# Antibody Fv variants against a Nocardia DUF4254 domain-containing protein

The target is a DUF4254 domain-containing protein from Nocardia.

Target sequence (residues cited without a prefix): MESLPPKHLLLEACRGLAIDGHLVLKCACRLSELHELRLNAAPGSTLDIDRDRAQLVSDIDRWVADELPRAHGSARMHTETVGTVIDRLAQFSALAYLTLTWEPEWVVRDAWRRLSDLAVAYDDLAGEVTAGLCRLPDLSGHHEYE

Starting Fv (heavy chain H: and light chain L:, each numbered sequentially): VH: QVQLQQPGTDLVKPGASVKLSCKASGYIYYDDFLHWVKQRPGQGLEWIGNIFLPVGATNQNEKFKNKATLTVDKSSSTAYMHLSSLTSEDSAVYYCAISSDDFHYWGQGTTLTVSS VL: DIVMTQSQKFMSTSVGDRVSVTCKASQNVRNALAWYQQKPGQSPKALIYSASSRISGVPDRFTGSGSGTDFTLTISDVQSEDLTEYFCEQYYGKHRTFGGGTKLEIK

Co-folded model of the target and the binder:
Amino acid sequence: MESLPPKHLLLEACRGLAIDGHLVLKCACRLSELHELRLNAAPGSTLDIDRDRAQLVSDIDRWVADELPRAHGSARMHTETVGTVIDRLAQFSALAYLTLTWEPEWVVRDAWRRLSDLAVAYDDLAGEVTAGLCRLPDLSGHHEYE
Amino acid sequence: QVQLQQPGTDLVKPGASVKLSCKASGYIYYDDFLHWVKQRPGQGLEWIGNIFLPVGATNQNEKFKNKATLTVDKSSSTAYMHLSSLTSEDSAVYYCAISSDDFHYWGQGTTLTVSS
Amino acid sequence: DIVMTQSQKFMSTSVGDRVSVTCKASQNVRNALAWYQQKPGQSPKALIYSASSRISGVPDRFTGSGSGTDFTLTISDVQSEDLTEYFCEQYYGKHRTFGGGTKLEIK
């Protein structure tokens, strides 16, 4: 039975670790790299980065649609796709690691808290999606700048 | 609750090195910084540095940059401070602490004596 | 680093009095300031965090005030067990620093 990776493996993938074989982990790794590039990009020069991120989100969402059980017709609809949530997790990971170099303790603590909370929320969503208990919206083609 | 356990005393010779330990127990060990603080007899508190427990990143007082090395072993929930090239000026009580806004946990301290 | 100055090393007081211990930061630390009590042979005990928030279990005769650079720990109705040493600490910067301490002595 296929399943979404647990948060621990996703967080390692965002650091370039433990990405063997699973498409979602490979996408998370690349999303994290793109978010690191985006942090250093000049304003208005992120179009290629955001296009690549949108493709990776789409790849994750296609994998979910193809490899996981269909949700029950009466299952609750979630507000975001799994790909979108993983993209945000990768963003929070990049930001959290950036704080370690120069930021005071309270900035570091806050960034790590936000990452941890989102990772817990992802695990809950992943469990529901894998079990067919949660429907996901089709948001392809309506991308937003972040 | 977090508890920080430190050995009570250590006696070493000048020129040697020592590795002080701080063993943490409790539910919130991995979400914060662990700090090391020096106190010589009859004197105030001196911050040595900290280590961010989730990833092992360190910040240190410049005064201690070549004296102290901070590490953590997650599997044993133990933080370490290695002190090198010991002199009598290193004789002190060394505390570990996890301290943020609304919670503050201090070890009972290790008394290091460097005999001349 | 941010230098924390407690200008009085010793202060004389009597049981029942009101005493104020001061602490000055070399630059703005907002409210990121803690007060500690330390009895001989013991580890420091936190009394106040965020400049004015009392740690749970600390008697309400201990109050903290101030922000930015000037901070005060006030002890009302001093008790005999309060005749010990007090330190401030800033945790705003990347490096923590402590004041030099103020010892309360019987008058």

All structures and binding effects here are model predictions, and experiments might show otherwise.

## Round 1: H:phenylalanine 33 to valine

With valine at this CDR-H1 position, the modelled interaction is far weaker than for the starting design, which serves as the reference. H:Phe33 rests against target Glu105 and Val108, whereas the variant cannot be placed reliably on the target. Valine is hydrophobic too, but probably too short to fill the ring's space.

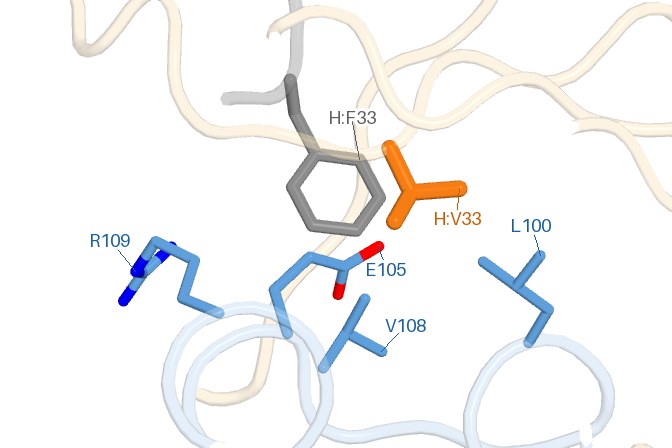
H:phenylalanine 33 to valine, with the old side chain gray, the new one orange, and target Leu100, Glu105, Val108 and Arg109 blue. These views use one predicted model apiece and draw its polar contacts as dashes; the discussion ignores those that don't recur across predictions.

## Round 2: H:proline 54 to serine, L:tyrosine 91 to leucine, L:glycine 93 to threonine

These three swaps leave the modelled interaction about the same and are not kept. Old and new residues alike only graze target Trp112 from H:54 and Trp106 from L:91, while L:93 loses a faint contact with Pro104. Elsewhere, H:Tyr29 gains packing against Arg113, and H:Asp31 meets Trp112 and hydrogen-bonds to Ser116, but H:Asp32 stops packing against Arg109. The added contacts bring no net predicted benefit.

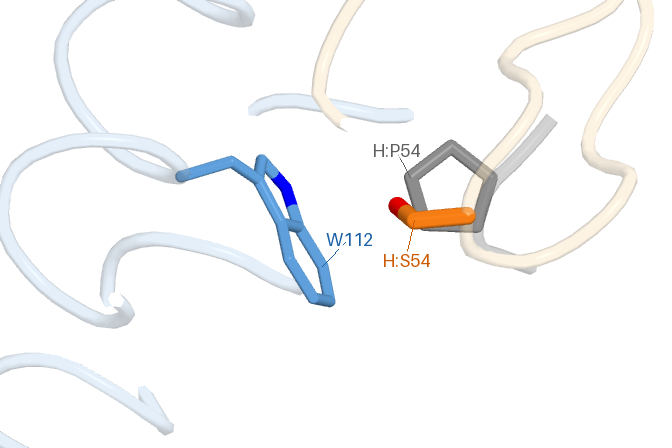
H:proline 54 to serine, beside target Trp112.

## Round 3: H:histidine 35 to lysine, H:asparagine 50 to glutamine, H:alanine 57 to valine

The modelled interaction gets much weaker with this combination. In the reference, H:His35 and H:Asn50 lightly touch target Glu105, and H:Ala57 sits against Leu100. The variant has no dependable binding geometry. Longer or bulkier side chains may crowd this region, though no single swap can be blamed.

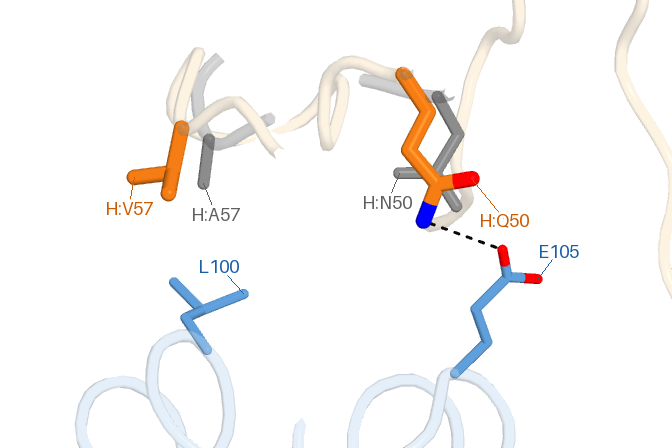
H:asparagine 50 to glutamine and H:alanine 57 to valine, with target Leu100 and Glu105.

## Round 4: H:asparagine 50 to alanine, H:phenylalanine 52 to leucine, H:serine 99 to proline

Together, these swaps sharply weaken the modelled interaction. H:Phe52 in CDR-H2 normally nestles among target Leu100, Val108 and Trp112, while H:Asn50 skims Glu105 and H:Ser99 skims Glu105 and Arg109. No convincing complex emerges for the variant. Losing the ring could loosen the hydrophobic packing, and proline could distort CDR-H3.

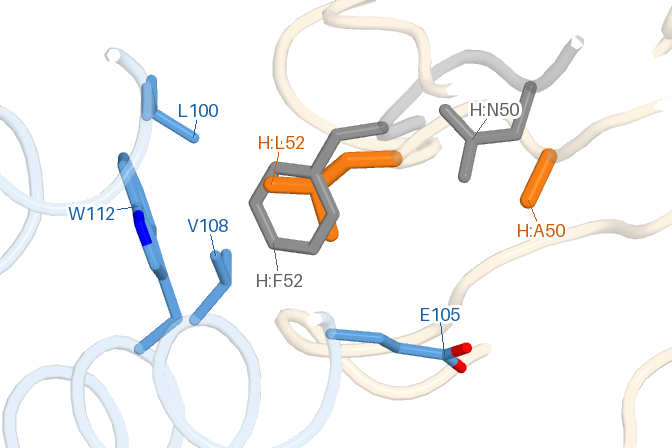
H:phenylalanine 52 to leucine and H:asparagine 50 to alanine, with target Leu100, Glu105, Val108 and Trp112.

## Round 5: L:tyrosine 92 to phenylalanine

Removing this hydroxyl makes little difference to the modelled interaction, so the reference stands. Either ring in CDR-L3 only brushes target Pro104 and Trp106, suggesting that the hydroxyl has little role at the interface.

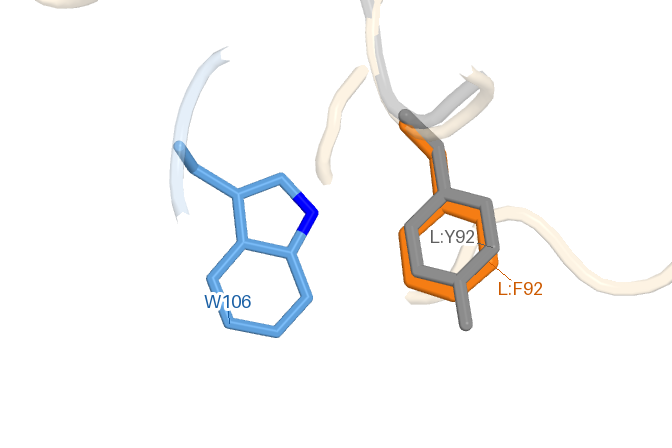
L:tyrosine 92 to phenylalanine, beside target Trp106.

## Round 6: H:phenylalanine 33 to serine

Serine here makes the modelled interaction far weaker. The ring that covers target Glu105 and Val108 is gone, and the binder's placement becomes uncertain. Since both valine and polar serine fare badly, the position appears to need phenylalanine's size or flat shape.

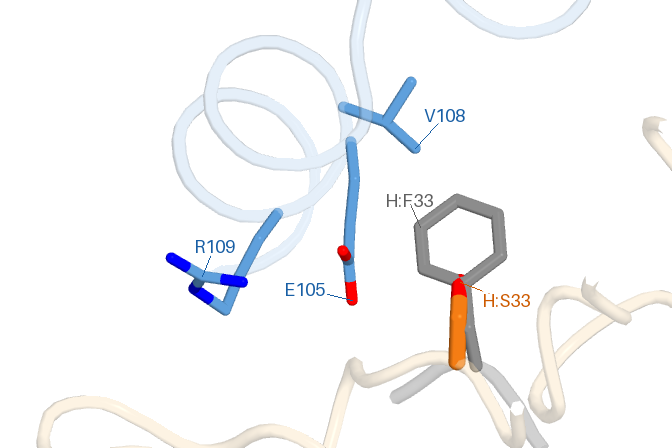
H:phenylalanine 33 to serine, with target Glu105, Val108 and Arg109.

## Round 7: H:serine 99 to alanine

The modelled interaction is essentially unchanged by alanine, which is not carried forward. Like serine, it makes only glancing contact with target Glu105 and Arg109, so this hydroxyl also seems dispensable.

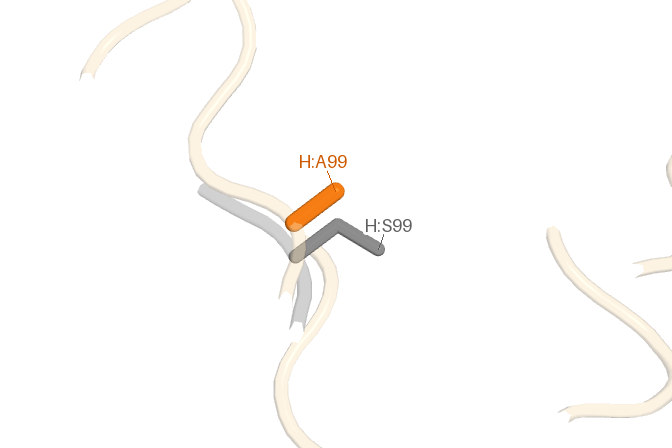
H:serine 99 to alanine, with no target residue near enough to draw.

## Round 8: L:alanine 32 to lysine

Lysine strengthens the modelled interaction, and this variant becomes the reference. L:Ala32 in CDR-L1 has no consistent target contact, but L:Lys32 reaches Trp106. Lysine's long hydrocarbon stem and positive tip both suit an aromatic ring, which may explain the gain. A hydrogen bond also appears between H:His35 and target Glu105 and could contribute.

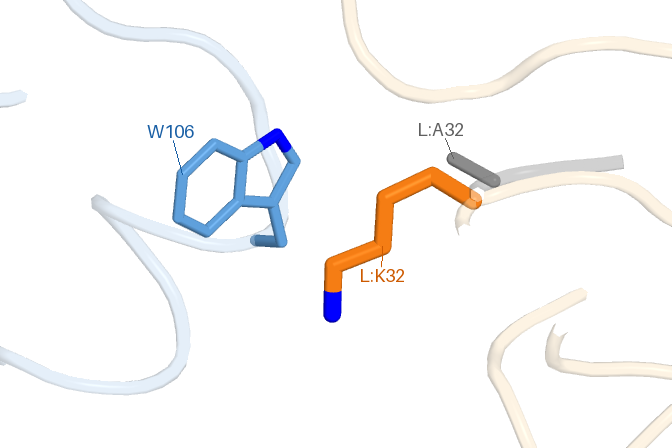
L:alanine 32 to lysine, beside target Trp106.

## Round 9: H:phenylalanine 52 to glutamine, H:alanine 57 to valine, L:glycine 93 to phenylalanine

Against the new reference, this set gives a much weaker modelled interaction. Beforehand, H:Phe52 lies against target Leu100, Val108 and Trp112, H:Ala57 meets Leu100, and L:Gly93 grazes Pro104. Afterwards, the complex cannot be modelled with confidence. Polar glutamine is a plausible mismatch for the hydrophobic patch, although added bulk at the other two sites may also matter.

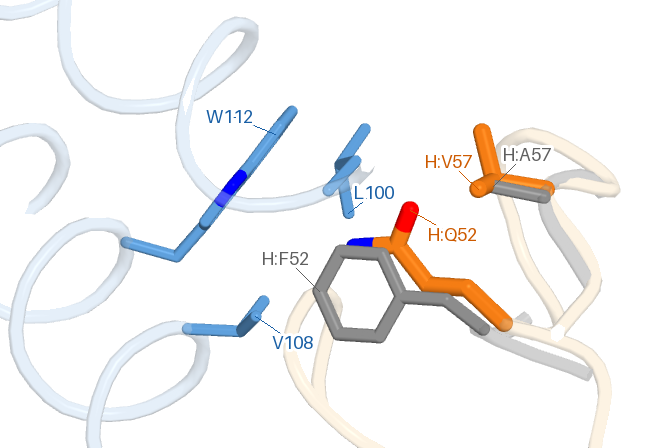
H:phenylalanine 52 to glutamine and H:alanine 57 to valine, overlaid on the reference's pose, with target Leu100, Val108 and Trp112.

## Round 10: H:aspartate 101 to glutamate

Lengthening this acidic side chain leaves the modelled interaction much as it is, and aspartate stays. Neither residue holds a lasting target contact from this CDR-H3 position, consistent with the neutral result.

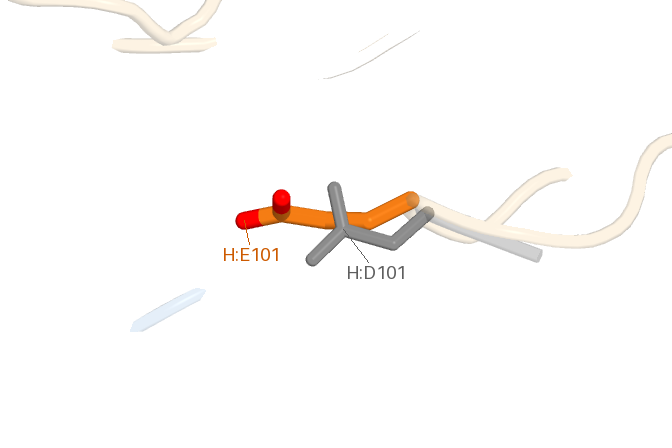
H:aspartate 101 to glutamate, with no target residue within drawing range.

## Round 11: H:phenylalanine 52 to leucine

With leucine as the sole swap, the modelled interaction gets weaker. H:Leu52 keeps the contact with target Trp112 but loses Leu100 and Val108. A new hydrogen bond from H:Asp31 to Ser116 and a salt bridge from H:Asp32 to Arg113 do not make up the difference. The broad ring seems valuable because it spans all three hydrophobic residues.

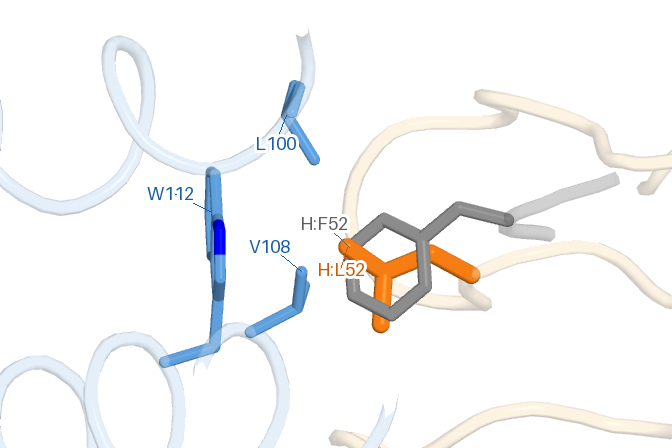
H:phenylalanine 52 to leucine, with target Leu100, Val108 and Trp112.

## Round 12: H:aspartate 31 to leucine, H:serine 100 to threonine, L:tyrosine 91 to glutamine

The modelled interaction gets stronger, and all three swaps join L:Lys32 in the reference. Whereas H:Asp31 has no stable target contact, H:Leu31 lies against Arg113. Serine and threonine at H:100 both press against Arg109, and L:91 stays in marginal contact with Trp106. Leucine meeting the hydrocarbon part of arginine is a plausible source of the gain, but none of these swaps is tested alone.

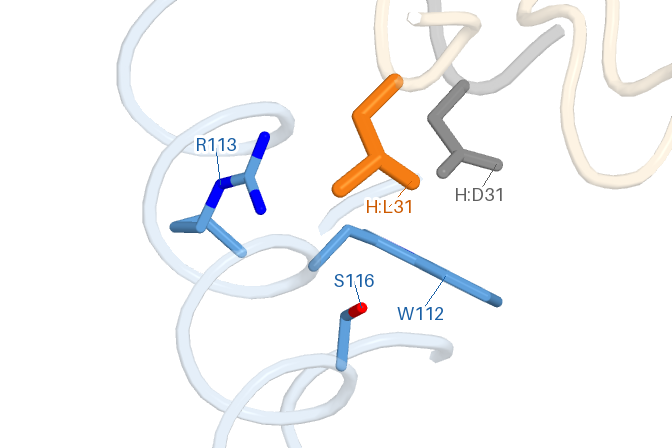
H:aspartate 31 to leucine, with target Trp112, Arg113 and Ser116.

## Round 13: L:arginine 96 to serine

Serine weakens the modelled interaction and is not kept. L:Arg96 in CDR-L3 forms a salt bridge with target Glu105 while lying near the like-charged Arg109, whereas L:Ser96 makes no persistent contact. Although H:Asp101 gains a salt bridge with Arg109, the lost pairing with Glu105 apparently outweighs both that and any relief from repulsion.

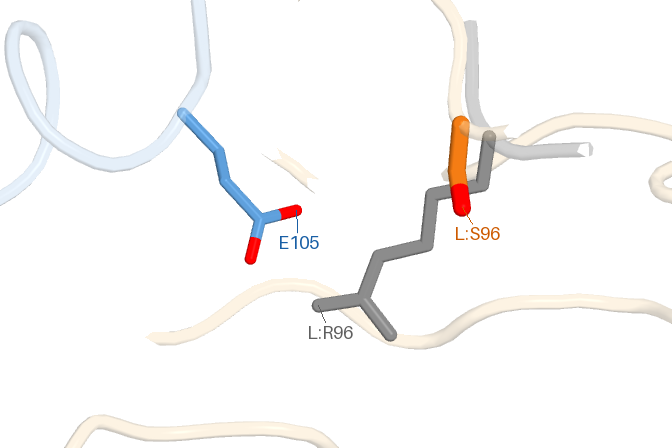
L:arginine 96 to serine, with target Glu105.

## Round 14: H:serine 99 to threonine, H:aspartate 101 to glutamate, L:arginine 96 to glutamine

A weaker modelled interaction follows these swaps, leaving the reference in place. L:Gln96 replaces the salt bridge to target Glu105 with a hydrogen bond, and H:Asn50 adds another to the same residue. At positions previously lacking regular contact, H:Thr99 now brushes Glu105 and Arg109, and H:Glu101 brushes Arg109. Read alongside round 13, this suggests that neutral hydrogen bonds do not replace the charge pair, though the heavy-chain swaps may share responsibility.

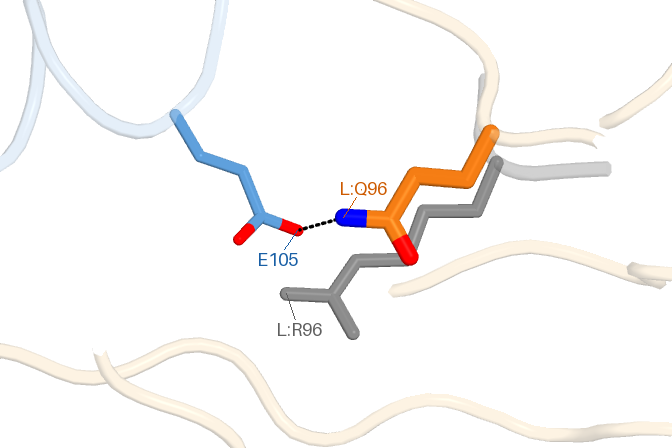
L:arginine 96 to glutamine, with target Glu105.

## The resulting design and what the target favors

The best design overall comes from round 12, and its modelled interaction is stronger than that of the start. It carries L:alanine 32 to lysine, H:aspartate 31 to leucine, H:serine 100 to threonine and L:tyrosine 91 to glutamine.

Final Fv: VH: QVQLQQPGTDLVKPGASVKLSCKASGYIYYLDFLHWVKQRPGQGLEWIGNIFLPVGATNQNEKFKNKATLTVDKSSSTAYMHLSSLTSEDSAVYYCAISTDDFHYWGQGTTLTVSS VL: DIVMTQSQKFMSTSVGDRVSVTCKASQNVRNKLAWYQQKPGQSPKALIYSASSRISGVPDRFTGSGSGTDFTLTISDVQSEDLTEYFCEQQYGKHRTFGGGTKLEIK

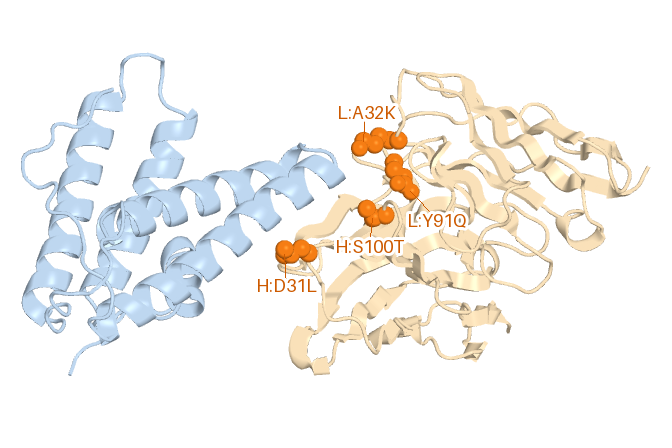
The whole final complex, with the target pale blue, the binder pale orange and side chains that differ from the start as orange spheres.

The confidently predicted interface covers a mostly helical stretch of the target from Tyr97 to Arg113. At its center, the predictions favor large aromatic side chains: H:Phe33 against Glu105 and Val108, and H:Phe52 across Leu100, Val108 and Trp112. H:Val55 and H:Ala57 extend this hydrophobic surface, while L:Lys94 hydrogen-bonds to the target backbone and rests on Trp102, though none of these three is varied alone.

Around that center, the predictions favor complementary charges, with L:Arg96 facing target Glu105 and the unvaried H:Asp32 facing Arg109, which H:Thr100 also contacts. They also favor side chains that reach unused surface, namely lysine at L:32 against Trp106 and, less certainly, leucine at H:31 against Arg113.

The predictions argue against shrinking either phenylalanine, removing the positive charge at L:96, or introducing H:Lys35, H:Gln50 and H:Val57 together. Conservative swaps at positions that scarcely reach the target offer little expected gain.